Researcher: The target is acyl-CoA dehydrogenase from Staphylococcus.

Target sequence: MNDMDNSFLITTEIQRKWIEKFKAIGDTFKAKSEYNDQHSQFPYKNIEWLIKEGYGKLTLPKAYGGEGATIEDMVILQSFLGELDGATALSIGWHVSVVGQIYEQKLWSQDMLEQFAVEINNGALVNRAVSEAEMGSPTRGGRPSTHAVKADDGYILNGVKTYTSMSKALTHIIVAAYIEELESVGFFLVDRNLPGVEIADNWNVLGMRATESHDLILNDVKVPLKHLVETEKSKSAKWLDIAYTKLLFRYSTSC

Starting nanobody: QVQLVESGGGLVQPRGSLRLSCAASGFDISVYRMSWYRQAPGKEREMVSTIYANGDPINYSDSVKGRFTISRDNAKNTVYLHMNSLKPEDTAVYYCNAGGFLGNPWGQGTQVTVSS

Modeller: Every structure and every change in binding here is computed, not measured.

Researcher: Numbering sequentially along each chain, the first step changes the nanobody's Arg33 to His, Leu102 to Tyr and Gly103 to Ile. Arg33 in CDR1 forms salt bridges with the target's Glu119 and Asp191. In CDR3, Leu102 rests on target Tyr44, and Gly103 grazes Lys168 and Arg192. Is this predicted to help or hurt?

Modeller: It hurts predicted binding badly, so the starting design remains the incumbent. The variant has no reliable placement on the target. Shorter, mostly neutral histidine probably cannot replace arginine's salt bridges, but any of the three substitutions could be responsible.

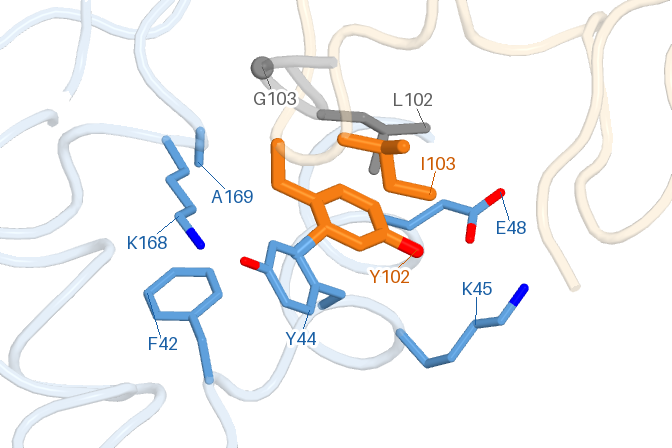
Leu102 to Tyr and Gly103 to Ile near target Tyr44, Lys168 and Ala169, with old side chains gray, new ones orange and target residues blue. These views use one predicted model apiece and draw its polar contacts as dashes; only those that persist from model to model count as bonds in the text.

Researcher: Asn54 in CDR2 only brushes the target's Asn122. Does Asn54 to Tyr leave predicted binding unchanged?

Modeller: No, it drops sharply, and the substitution is discarded. No dependable complex emerges. Perhaps the ring is too bulky here, though that faint original contact explains little.

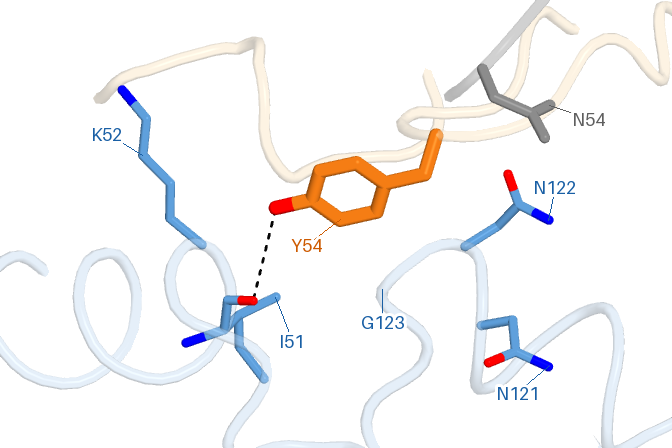
Asn54 to Tyr, with target Lys52, Asn121 and Asn122.

Researcher: Gly26 in CDR1 makes marginal contact with the target's Lys45. Is the Gly26 to Arg variant expected to bind more tightly than the incumbent?

Modeller: No, less tightly, so glycine stays. The variant's position is uncertain. A positive charge may be unwelcome near that lysine, or the loop may need glycine's flexibility.

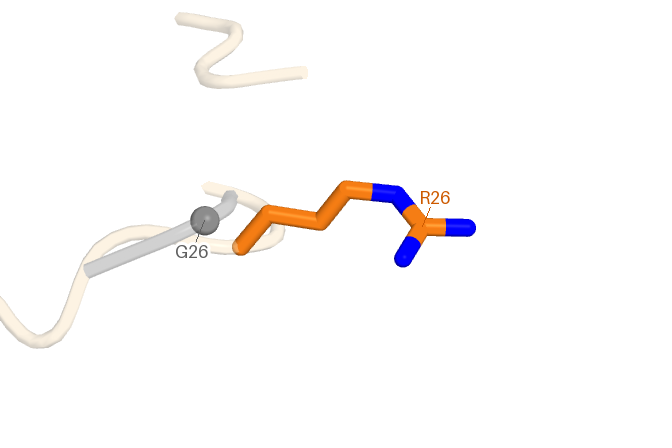
Gly26 to Arg, with no target residue close enough to be drawn.

Researcher: Take Phe27 to Trp, Asp28 to Tyr and Arg33 to His, all in CDR1. Phe27 skims the target's Lys45 and Glu48. Asp28 has a backbone hydrogen bond to target Glu48 and a salt bridge with Lys52, while Arg33 pairs with Glu119 and Asp191. Is the combination predicted to be favourable?

Modeller: No, strongly unfavourable, and it is set aside. It has no convincing binding pose. Removing charged partners for both a basic and an acidic patch is a plausible cause, although no substitution is isolated.

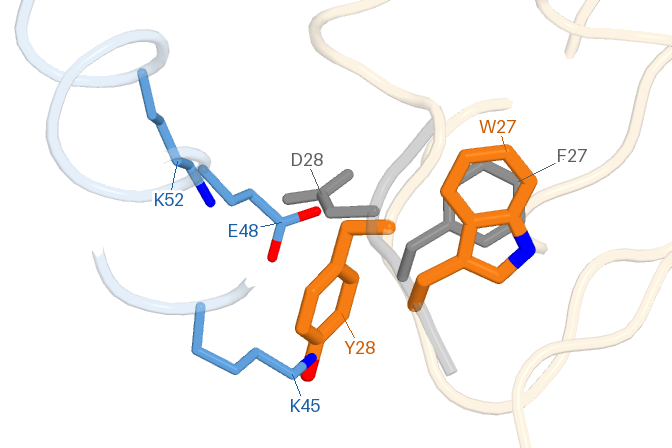
Asp28 to Tyr and Phe27 to Trp, laid onto the earlier design's pose, with target Lys45, Glu48 and Lys52.

Researcher: Now Ala53 to Ser, Gly100 to Asn and Leu102 to Ala. Ala53 in CDR2 lies against the target's Asn122 and hydrogen-bonds to it through the backbone. Gly100 in CDR3 loosely borders target residues Lys168 through Thr171 and Asn193, and Leu102 rests on Tyr44. True or false: this would favour binding.

Modeller: True, by prediction, and this becomes the incumbent. Ser53 keeps the backbone bond and adds another hydrogen bond to target Asn122. Asn100 hydrogen-bonds to target Glu119 and the backbone of Asn122, fitting against Gly123, Ala124 and Thr171. Ala102 touches target Tyr44 and Ala169. The nanobody's Tyr32 also settles onto target Ile51 and Gly123, and its Asn104 onto Arg192. Small polar groups seem to suit this loop's exposed bonding partners, but the credit cannot be divided.

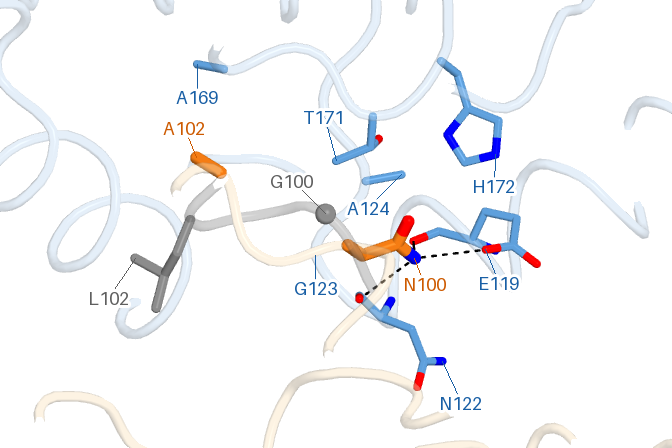
Gly100 to Asn and Leu102 to Ala, with the old binder laid onto the new pose beside target Glu119, Asn122, Ala169 and Thr171.

Researcher: Ala102 now touches the target's Tyr44 and Ala169. True or false: Ala102 to Ile makes a weaker binder.

Modeller: False, it is predicted to be stronger, and Ile102 is carried forward. It meets the same two residues, probably filling that nonpolar space more fully. The nanobody's Arg33 gains packing and a backbone hydrogen bond with target Asn122, while its Asn104 leaves Arg192.

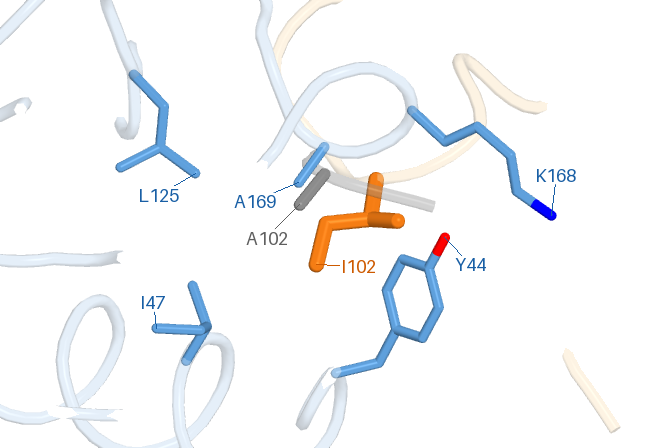
Ala102 to Ile, with target Tyr44, Ile47, Leu125 and Ala169.

Researcher: Tyr52 in CDR2 lies against the target's Val118 and Asn122 and hydrogen-bonds to Glu119. Does Tyr52 to His help or hurt?

Modeller: It hurts greatly in the prediction, so the incumbent stands. His52 retains only the contact with target Asn122. The nanobody also loses the packing of Tyr32 on target Ile51 and of Arg33 on Glu119. A smaller, more polar ring may cover the target's Val118 poorly.

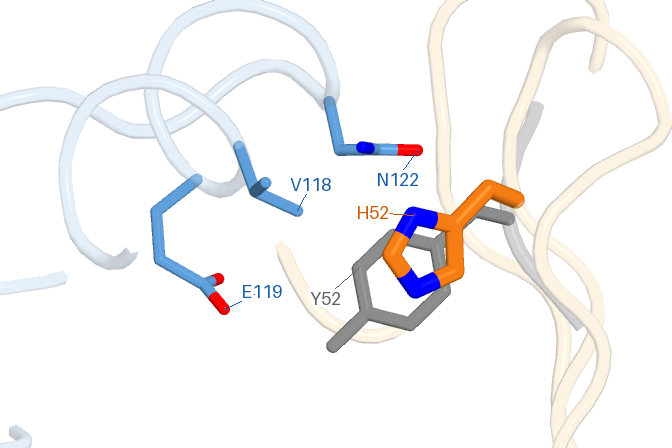
Tyr52 to His, with target Val118, Glu119 and Asn122.

Researcher: Consider Val31 to Thr, Tyr32 to Val and Asn100 to Gln. In CDR1, Val31 lightly touches the target's Lys52 and Asn121 through Gly123, and Tyr32 covers Ile51 and Gly123. Asn100 bonds to target Glu119 and Asn122 and nestles against Gly123, Ala124 and Thr171. Is predicted binding unchanged?

Modeller: No, it falls steeply, and none of these is kept. The variant cannot be placed with confidence. Valine may lack the ring's reach, and glutamine may overshoot asparagine's partners, but their effects are entangled with threonine's.

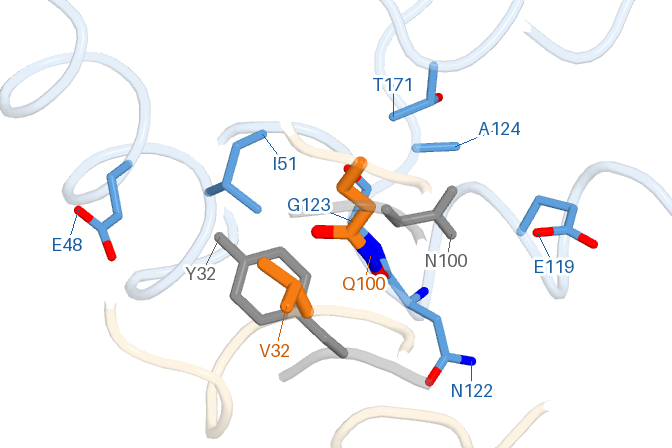
Asn100 to Gln and Tyr32 to Val, with target Ile51, Glu119, Asn122 and Gly123.

Researcher: Tyr52 still contacts the target's Val118, Glu119 and Asn122. With Tyr52 to Ser, does the variant bind more tightly than the incumbent?

Modeller: No, it is modelled as binding far less tightly and is dropped. Ser52 scarcely reaches target Val118 and Asn122, and the nanobody's Arg33 stops packing against Glu119. Serine probably offers too little nonpolar surface.

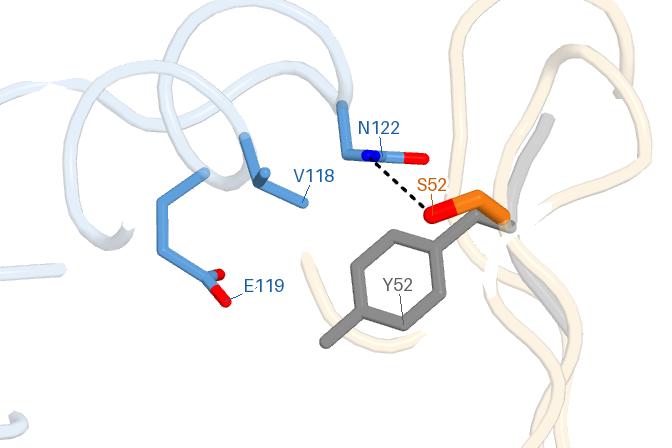
Tyr52 to Ser, with target Val118, Glu119 and Asn122.

Researcher: Tyr32 sits on the target's Ile51 and Gly123. Is Tyr32 to Phe a favourable change?

Modeller: No, the prediction is unfavourable, so tyrosine stays. Phe32 keeps both contacts, but neighbouring Arg33 loses its backbone hydrogen bond to target Asn122. The hydroxyl may help position the loop, though the contacts show no direct role for it.

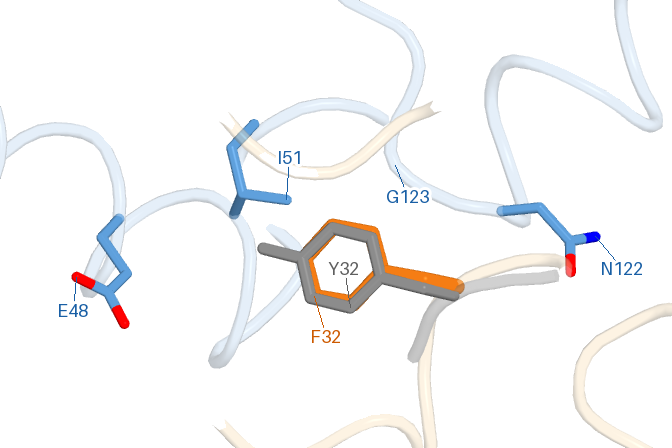
Tyr32 to Phe, with target Glu48, Ile51, Asn122 and Gly123.

Researcher: Arg33 lies against the target's Glu119 and Asn122, with a salt bridge to the former and a backbone hydrogen bond to the latter. True or false: Arg33 to Gly would favour binding.

Modeller: False, it is expected to disfavour binding, and arginine remains. Gly33 preserves only the backbone bond. The nanobody's Gly99 and Asn104 pick up contacts with target Asn193, apparently too little to offset the lost charge pairing and packing.

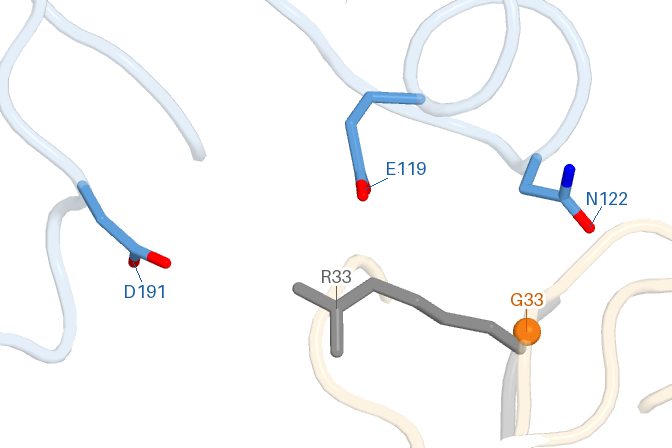
Arg33 to Gly, with target Glu119, Asn122 and Asp191.

Researcher: Phe101 in CDR3 leans on the target's Glu48. True or false: Phe101 to Leu makes a weaker binder.

Modeller: True, much weaker by prediction, so it is not adopted. Leu101 hardly meets target Glu48. The nanobody's Tyr32 also loses its packing on target Ile51 and Gly123, and Arg33 its packing on Asn122. A flat ring here may both reach the glutamate and support CDR1.

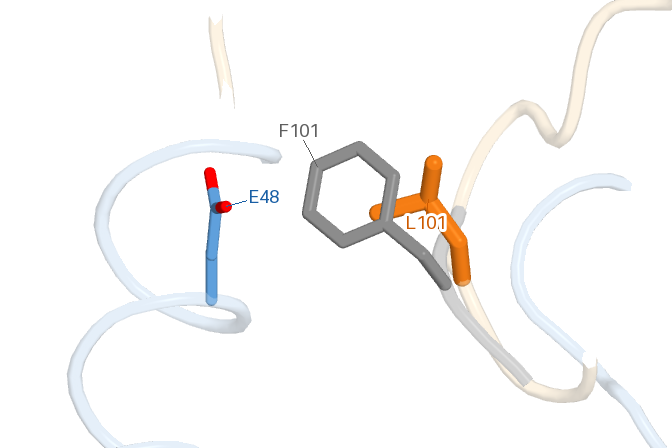
Phe101 to Leu, with target Glu48.

Researcher: From that same Phe101 against the target's Glu48, does Phe101 to Tyr help or hurt?

Modeller: It helps predicted binding, giving a new incumbent. Tyr101 maintains the packing and adds a hydrogen bond to target Glu48. The likely advantage is keeping the ring while offering the carboxylate a hydroxyl donor.

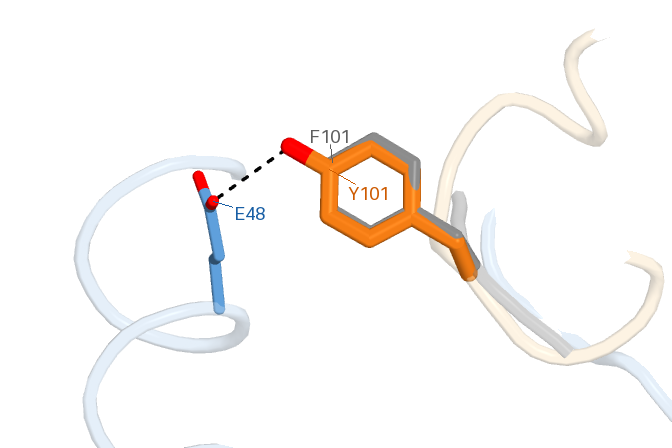
Phe101 to Tyr, with target Glu48.

Researcher: Tyr52 packs against the target's Val118, Glu119 and Asn122, and hydrogen-bonds to Glu119. Does Tyr52 to Leu leave binding unchanged?

Modeller: No, predicted binding rises, and leucine is kept. Leu52 packs against target Val118 and Asn122 without the hydrogen bond. The nanobody's Val31 gains contact with target Lys52, and its Gly99 and Asn104 with Asn193. Its Arg33 loses the salt bridge to target Asp191, Pro57 leaves Val118, and Asn97 loses its bond to Asn193. Taken with histidine and serine, this suggests that covering the target's Val118 with nonpolar bulk matters more than bonding to Glu119.

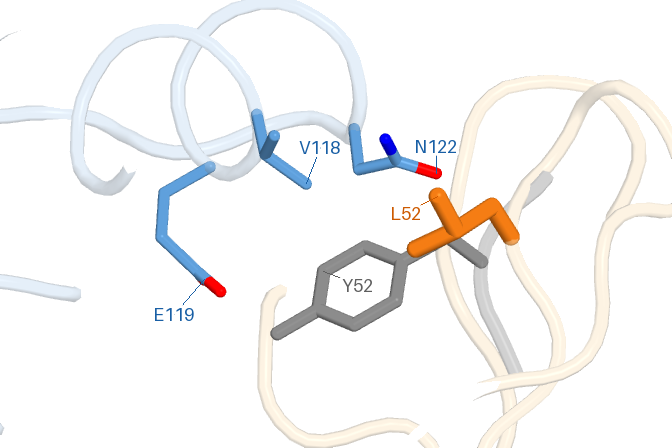
Tyr52 to Leu, with target Val118, Glu119 and Asn122.

Researcher: Which design is best overall?

Modeller: This one, carrying Leu52, Ser53, Asn100, Tyr101 and Ile102. It has a confidently modelled interface and is predicted to bind far better than the starting nanobody.

Final sequence: QVQLVESGGGLVQPRGSLRLSCAASGFDISVYRMSWYRQAPGKEREMVSTILSNGDPINYSDSVKGRFTISRDNAKNTVYLHMNSLKPEDTAVYYCNAGNYIGNPWGQGTQVTVSS

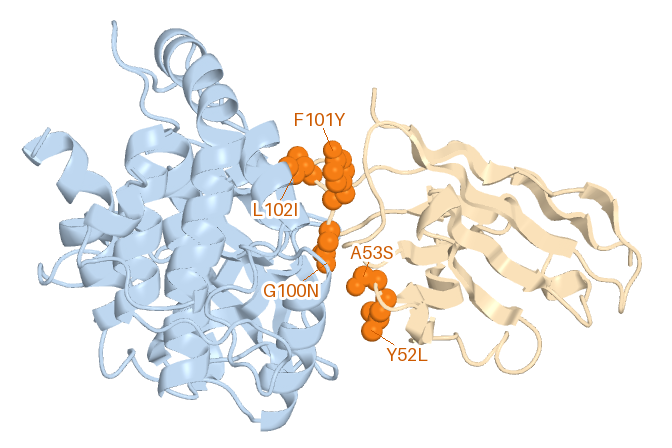
The whole final complex, with the target pale blue, the binder pale orange and side chains that differ from the start as orange spheres.

Researcher: What does this target want from a binder?

Modeller: The predictions favour a polar core around the target's Glu119 and Asn122, served by positively charged Arg33 and the compact hydrogen-bonding Ser53 and Asn100, although those two are only assessed within a group. Around it, they favour aliphatic side chains at binder position 52, against target Val118, and 102, against Tyr44 and Ala169. Tyrosine is preferred at 32, over target Ile51 and Gly123, and at 101, bonding to Glu48. At the edges, the binder's Asp28 pairs with target Lys52, and its Gly99 and Asn104 bond to Asn193.

The predictions argue against histidine or serine at binder position 52, losing the ring at 101, and removing either the hydroxyl at 32 or the arginine at 33. They also disfavour arginine at 26 and tyrosine at 54, so a lightly touching position is not necessarily free room for a large side chain.